# Side-chain recognition between a minibinder and a GrpB family protein

The target is a GrpB family protein from the Terrabacteria group: MFTAVHASLTEALGPLVVGVEHVGSTAVPGLAAKPVVDVDLVIEDTAEEPSYLPTLERLGYRLVLREPWWHGHRMLLSPAEDVNLHVWPRNAPEPVRHRLFRDWLRSHPEDRERYAAAKRRLARDTAHRPRDYSLAKNDVIDEIYARIFAA

The starting design is an 85-residue minibinder: MTKIFRILIDPKNMEAFKEKHREYFEKDGLPPDDFFIMLKALSKVFSELKKLKKEGIAFISEFKLTPTPDGKKVEVEIKLIPIEN

The two are predicted to dock like this:
């Protein structure tokens, strides 16, 4: 799935593309994940929406989130809603943070299991309180980032 | 209500980190030293930022990097300025 997404974005947007990365839990072999692929698309400037949104819409993506205050972030959904397409401007820190997290989990089985176990435990413990689940998961993520930057 | 975080970042391991991720920095033309410091600082406060967002608070973040007087660390000031949405 990601390979086809990468190819279609690169072909349709051409030189506008700074980078396309498979991120999130589906980018980590051996990590249990929902069947939704997270893709980071980095372009020069997300504020120039006519330069890229019509093209993405022709590919079938639908804009569902605009967060200019969060590093210029936009998010679109694929037609089958099996791809979360995150669009970021050049120099946004979040795509790099996503790549660091992915690469660390790919090469650190202990933290991969820590993360997977924490997700299972928190989902069980907060099944009727999804806000609490999301906040508690951030604490595990923060601990992993602390290890990433200490290494 | 403006929030201000001040984080001391040790640049230890910065050169190894830049080399490990050299392709991204070179491809994107990012300033690797400042970017490393900003990433590390952002990661320390990410949980708090997500809490504010879930509480419905929208904000603009501003970064200021200041070397410490002894030159061994960098103080990162992250200022969160609320906006109406």
């Amino acid at each position: 799935m990601f390979t086809a997404v990468h190819a279609s974005l690169t072909e349709a947007l051409g030189p506008l593309v700074v980078g396309v990365e498979h991120v999130g839990s589906t980018a980590v072999p051996g990590l249990a994940a929902k069947p939704v692929v997270d893709v980071d698309l980095v372009i020069e400037d997300t504020a120039e929406e006519p330069s890229y949104l019509p093209t993405l819409e022709r590919l079938g993506y639908r804009l569902v989130l605009r967060e200019p205050w969060w590093h210029g972030h936009r998010m679109l959904l694929s037609p089958a809603e099996d791809v979360n397409l995150h669009v970021w401007p050049r120099n946004a820190p979040e795509p790099v943070r996503h790549r660091l997290f992915r690469d660390w989990l790919r090469s650190h089985p202990e933290d991969r299991e820590r993360y997977a176990a924490a997700k299972r435990r928190l989902a069980r413990d907060t099944a009727h309180r999804p806000r609490d689940y999301s906040l508690a998961k951030n604490d595990v993520i923060d601990e992993i980032y602390a290890r990433i930057f200490a290494a | 209500m403006t929030k201000i975080f001040r984080i001391l970042i040790d640049p230890k391991n910065m050169e190894a980190f830049k080399e490990k991720h050299r392709e991204y920095f070179e491809k994107d033309g990012l300033p690797p030293d400042d970017f490393f410091i900003m990433l590390k600082a952002l990661s320390k406060v990410f949980s708090e930022l997500k809490k504010l967002k879930k509480e419905g608070i929208a904000f603009i973040s501003e970064f200021k990097l200041t070397p410490t007087p002894d030159g061994k660390k960098v103080e990162v000031e992250i200022k969160l300025i609320p906006i109406e949405n």

The target site includes a helix bearing P93, E94, V96, R97, R99 and L100, and a helical stretch from S134 to F149. Strand residue E67 and the loops carrying W69, W70, H71 and R90 also belong to it.

All structures and binding effects described here are computed rather than measured. Each variant is compared with the template, the best design up to that point, and substitutions always refer to the binder. The first template is the starting design, which has no reliably modelled position on the target.

## 1. S43M

S43, in the binder's second helix, has no assignable contacts. Exchanging its small hydroxyl side chain for methionine lowers predicted affinity. The variant's placement is also uncertain, so no contact explains the loss.

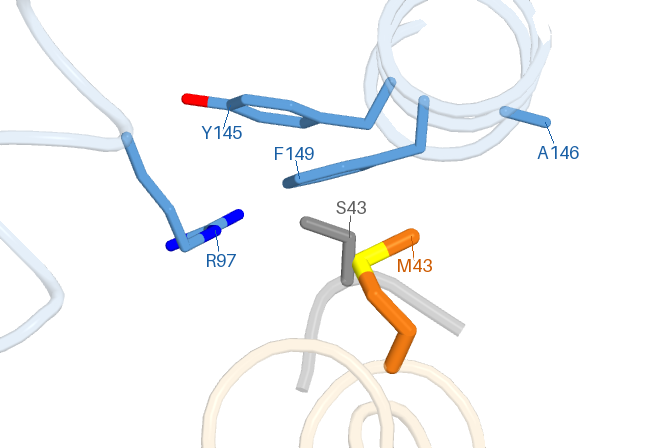
S43M with target R97, Y145, A146 and F149, showing the old side chain in gray, the new one in orange and target residues in blue. The close-ups each come from a single predicted structure, whose polar contacts are dashed; the description keeps to bonds found in a majority of the models.

## 2. L39A and K50R

Two second-helix residues without defined partners change together, leucine to alanine and lysine to arginine. Predicted affinity is about the same, and the template stays. Contacts can now be assigned, however: A39 touches target F149, while R50 hydrogen-bonds to target N138 and forms a salt bridge with D142. The two substitutions could be individually neutral or could offset each other.

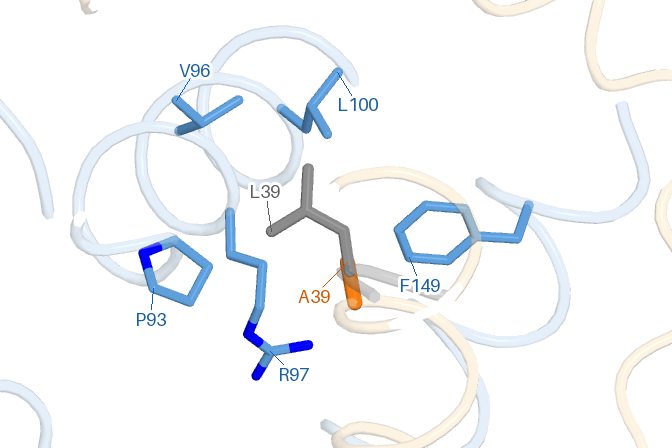
L39A with target P93, V96, R97, L100 and F149.

## 3. N13D and D34S

This variant adds a negative charge to the first helix and removes one from the second, at positions with no established contacts. It is a poorer predicted binder. Without a dependable pose, the cause remains open.

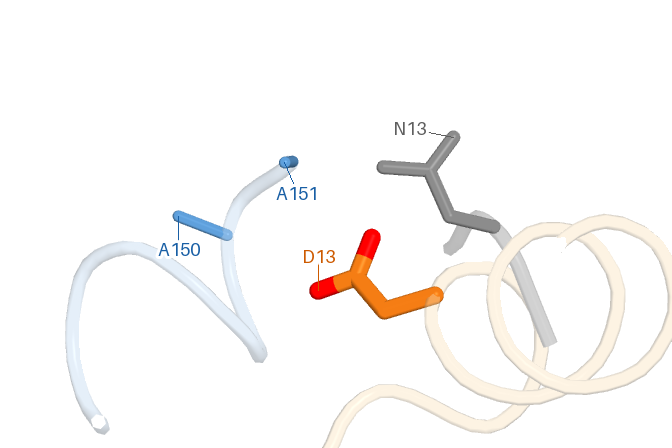
N13D with target A150 and A151.

## 4. H21L and D28Y

Two polar first-helix residues, their partners unknown, give way to more hydrophobic ones. The modelled interaction gets weaker. The binder's position remains unresolved, and neither substitution can be singled out.

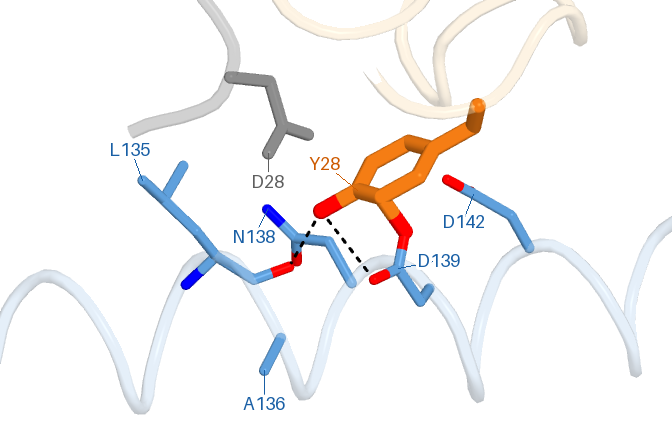
D28Y with target L135, N138, D139 and D142, the old binder overlaid on the new pose.

## 5. K40W

K40, in the second helix and likewise without a known partner, becomes a bulky tryptophan. The substitution is predicted to be tolerated, with no clear gain, and is not kept. The added aromatic surface does not settle the binder into a defined position.

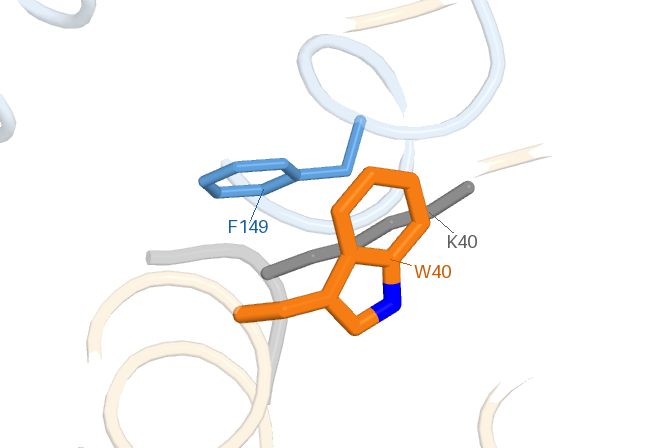
K40W with target F149.

## 6. Y24I and S61L

Aliphatic side chains replace Y24 in the first helix and S61 in the second strand, neither of which has assignable contacts. Together they are predicted to destabilize the complex. The model is too uncertain to show why.

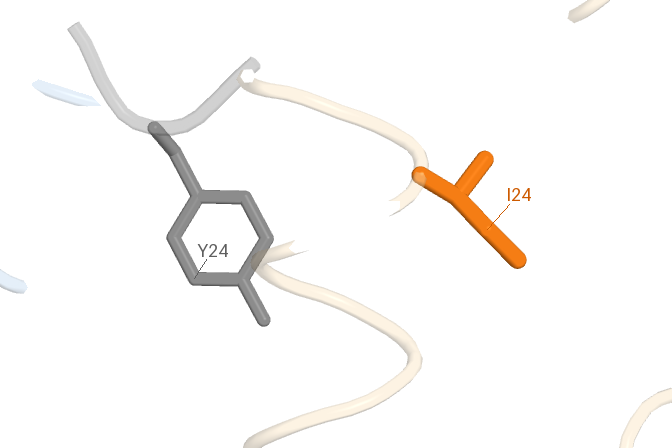
Y24I, with the old binder overlaid on the new pose and no target residue near enough to draw.

## 7. F35D and S43T

In the second helix, still unplaced on the target, F35 trades its ring for a carboxylate and S43 gains a methyl group. Predicted affinity is essentially unchanged. No trustworthy interface emerges, and the starting design remains the template.

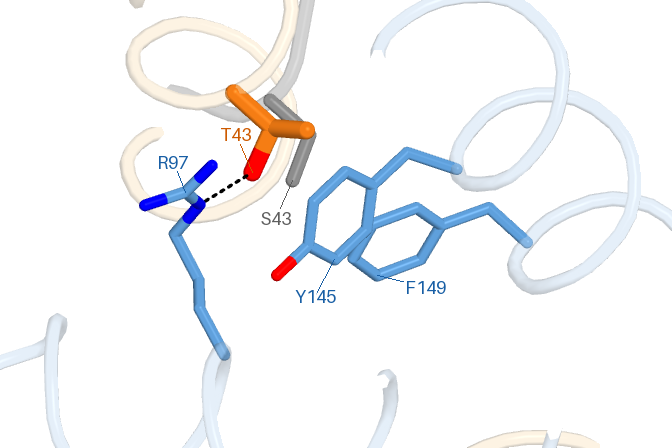
S43T with target R97, Y145 and F149.

## 8. K50R

K50, with no defined contacts, again becomes arginine, this time with binder L39 intact. Predicted affinity is higher, and the variant becomes the template.

R50 lies against target N138 and forms a salt bridge with D142, which may outweigh its closeness to the positive target R97. Variant 2 differs only by L39A and gains nothing, so shortening that leucine appears to cancel the benefit, probably by removing hydrophobic contact.

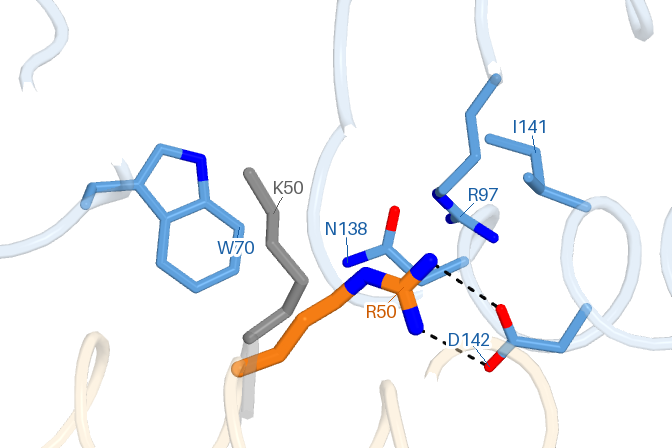
K50R with target W70, R97, N138, I141 and D142.

## 9. R50H and A58K

Histidine replaces R50, the partner of target N138 and D142, and lysine replaces loop residue A58, which touches target W69. The modelled interaction gets stronger, and both substitutions are carried forward.

H50 rests against target S134, L135 and N138 and hydrogen-bonds to N138. The salt bridge is gone, but so is the like-charge approach to target R97. K58 keeps the W69 contact. Elsewhere, binder F35 gains target A92 and P93, binder S47 gains N138, and binder F46 loses E94. A compact, largely neutral ring may suit this polar patch, though its effect cannot be separated from that of K58.

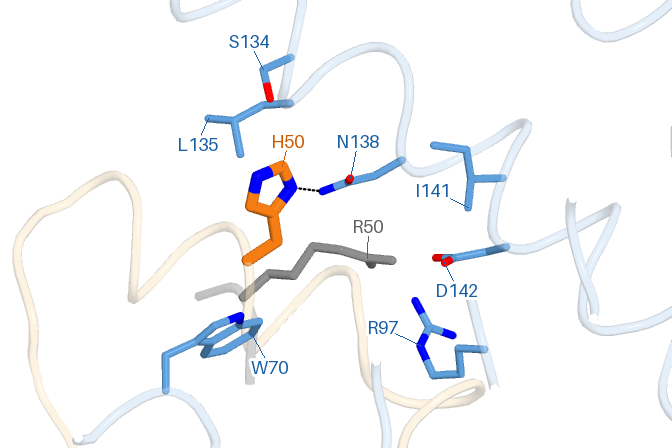
R50H with target R97, S134, L135, N138 and D142.

## 10. K58I

K58, lying against target W69, becomes isoleucine. The substitution is predicted to be damaging. I58 still touches W69, but its binder neighbour F59 loses target W70. A side chain branched close to the backbone may shift the loop enough to disturb that aromatic contact.

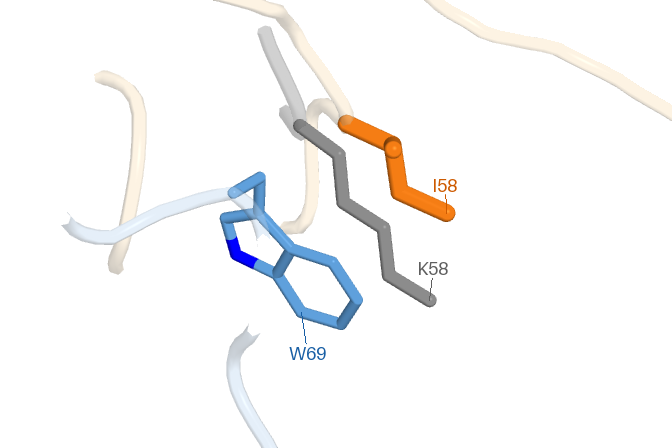
K58I with target W69.

## 11. H21F and S47Y

H21 contacts target V96, R99 and L100, while S47 touches target N138 and hydrogen-bonds to D142. With phenylalanine and tyrosine in their places, predicted affinity is far lower.

F21 keeps V96 and L100 but loses R99. Y47 touches N138 and D142 without the hydrogen bond, binder H50 loses its close fit against target L135 and N138, and binder F35 loses target A92. A large ring one helical turn from H50 plausibly crowds this patch, although H21F may share the responsibility.

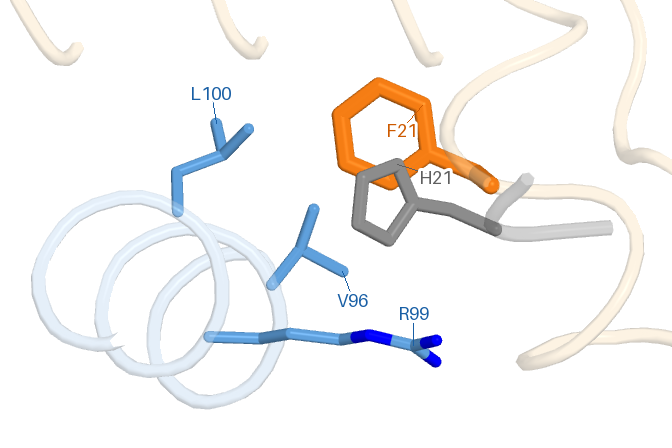
H21F with target V96, R99 and L100.

## 12. E23W and K27W

Two charged first-helix residues become tryptophan. E23, though near the like-charged target E21, forms a salt bridge with target R99 and a backbone hydrogen bond with R90; K27 only grazes target R90 and N91. The variant is a much poorer predicted binder.

Neither tryptophan finds a lasting contact, and the binder moves. Its F46 and H50 gain partners, but its H21, Y24 and L42 lose target L100, R99 and P93, respectively. The polar links of E23 may help hold the first helix in register.

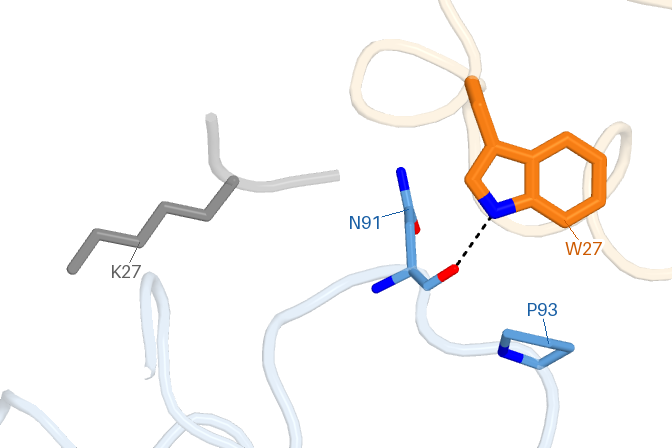
K27W with target N91 and P93, the old binder overlaid on the new pose.

## 13. L39E and S43M

L39 nestles among target P93, V96, R97 and F149, and S43 hydrogen-bonds to R97 while touching target Y145 and F149. Substituting glutamate and methionine is predicted to destabilize the complex greatly.

E39 forms a salt bridge with R97 and keeps F149, but gives up P93 and V96. M43 adds target A146 and loses the hydrogen bond. The binder also shifts, exchanging contacts along both helices. A charge in a largely hydrophobic niche is probably costly, and variant 1 suggests that methionine contributes to the loss too.

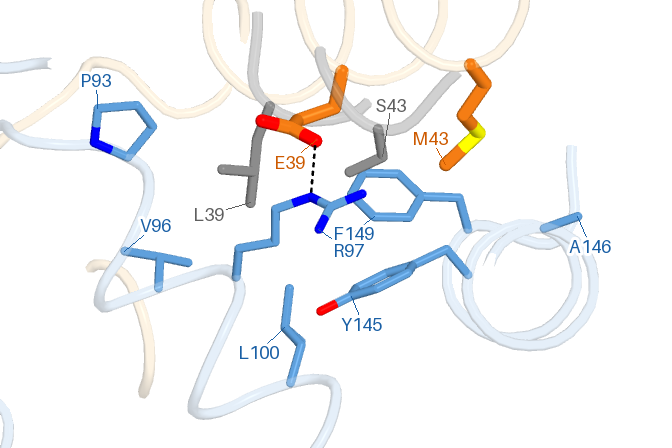
L39E and S43M with target P93, V96, R97, Y145, A146 and F149.

## 14. L42Y

L42, in the second helix, touches only target P93. Tyrosine here is predicted to be advantageous and enters the template.

Y42 fits against target H71, P93, E94 and R97 and hydrogen-bonds to H71 and E94. Its ring supplies broad contact while its hydroxyl reaches polar groups that leucine cannot engage. This combination likely explains the gain, which comes even though binder F35 loses target A92 and P93.

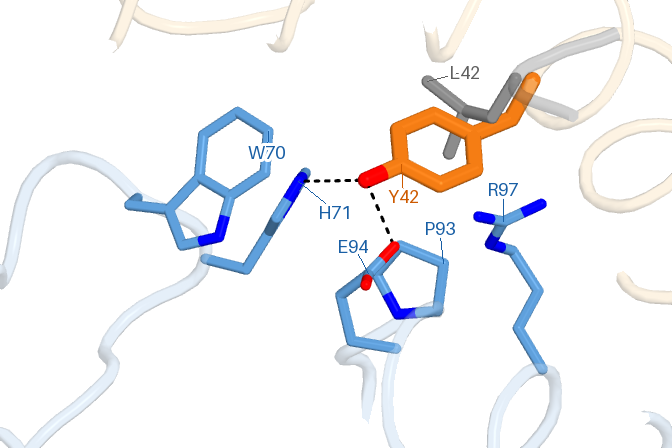
L42Y with target W70, H71, P93, E94 and R97.

## 15. D28L and F46K

D28, in marginal contact with target R90, becomes leucine, and F46, set against target W70, E94 and R97, becomes lysine. The result is a better predicted binder and the new template.

L28 makes a backbone hydrogen bond with R90. K46 keeps the neighbours of the phenylalanine and adds a salt bridge with E94, at the price of placing a positive charge near R97. Either new polar link could contribute.

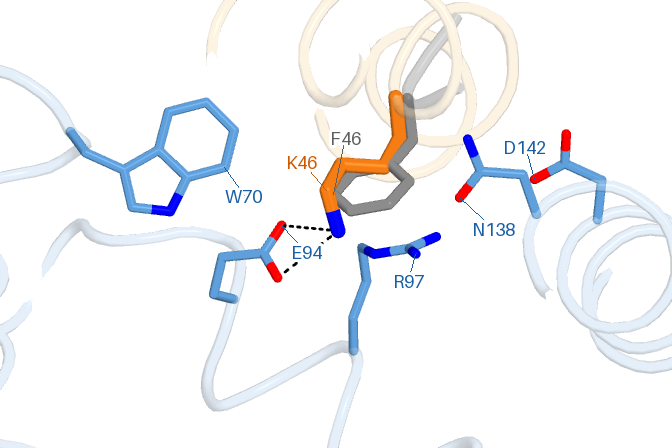
F46K with target W70, E94, R97, N138 and D142.

## 16. K40V

Valine replaces K40, which now leans on target F149. Predicted affinity hardly moves, and lysine stays. V40 preserves the contact, while binder F25 loses target V96. As with the earlier tryptophan, position 40 seems fairly indifferent to side-chain type.

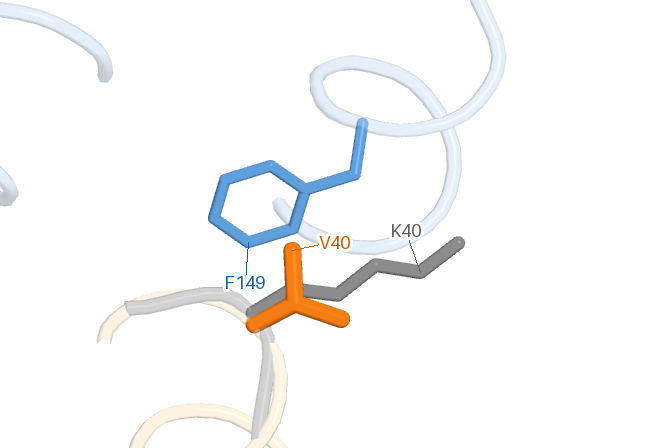
K40V with target F149.

## 17. F25V and K46Y

First-helix F25, touching target V96, shrinks to valine. K46, paired with target E94 and lying against W70 and R97, becomes tyrosine. The modelled interaction gets stronger, and both are retained.

V25 scarcely reaches V96, and Y46 contacts W70 and R97 without the salt bridge. Binder L28 gains target V18, while binder Y24 loses V96. A neutral ring between tryptophan and arginine may offer good contact without charge repulsion, but the smaller residue 25 could also let the first helix settle differently.

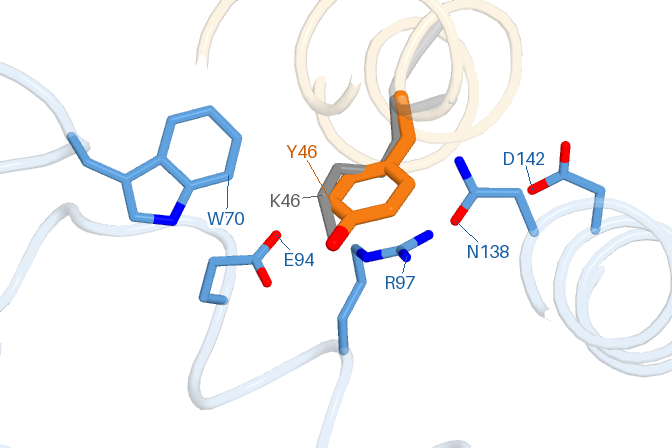
K46Y with target W70, E94, R97, N138 and D142.

## 18. K53R and F59Y

Second-helix K53 forms a salt bridge with target E67, and both it and strand residue F59 touch target W70. Their conservative replacement by arginine and tyrosine leaves predicted affinity about level, so the template stands. R53 reproduces the contacts of lysine, whereas Y59 leaves W70 and only brushes target W69. The preserved charge pair may explain why so little changes.

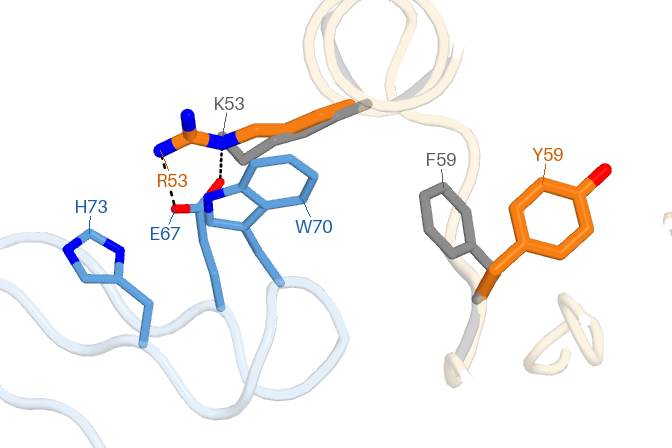
K53R and F59Y with target E67, W70 and H73.

## The resulting design and the target's preferences

The best design of the series is variant 17: MTKIFRILIDPKNMEAFKEKHREYVEKLGLPPDDFFIMLKAYSKVYSELHKLKKEGIKFISEFKLTPTPDGKKVEVEIKLIPIEN

It carries F25V, D28L, L42Y, F46Y, K50H and A58K. It is a far better predicted binder than the start, and its interface is modelled with confidence.

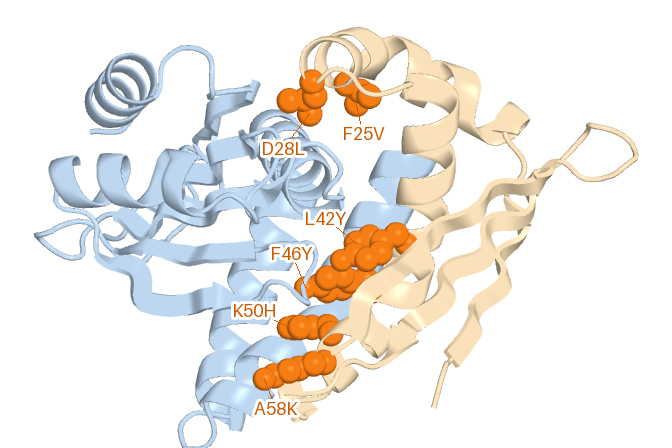
The whole final complex, with the target in pale blue, the binder in pale orange and side chains that differ from the start as orange spheres.

The predictions favor an interface built around the binder's second helix. Position 39 suits a hydrophobic side chain such as leucine against target P93, V96 and F149. Position 42 suits tyrosine, which hydrogen-bonds to target H71 and E94 and is the only final substitution tested alone. Serines at 43 and 47 supply hydrogen bonds to target R97 and D142. Paired substitutions support, less directly, tyrosine at 46 against target W70 and R97, and histidine at 50 bonding to target S134 and N138.

Around this core, binder M14, F17 and H21 cover the hydrophobic patch of target L100, I148 and F149, and binder L28 reaches target V18 and R90. A positive residue at 53 pairs with target E67, lysine is preferred to isoleucine at 58 beside target W69, and position 40 is permissive.

The predictions argue against shortening or charging position 39, placing long or bulky side chains at 43 or 47, and exchanging the charged residues at 23 and 27 for tryptophans, though much of this evidence comes from paired changes. They favor side chains that match the local space and polarity over added bulk or a salt bridge gained at the expense of fit.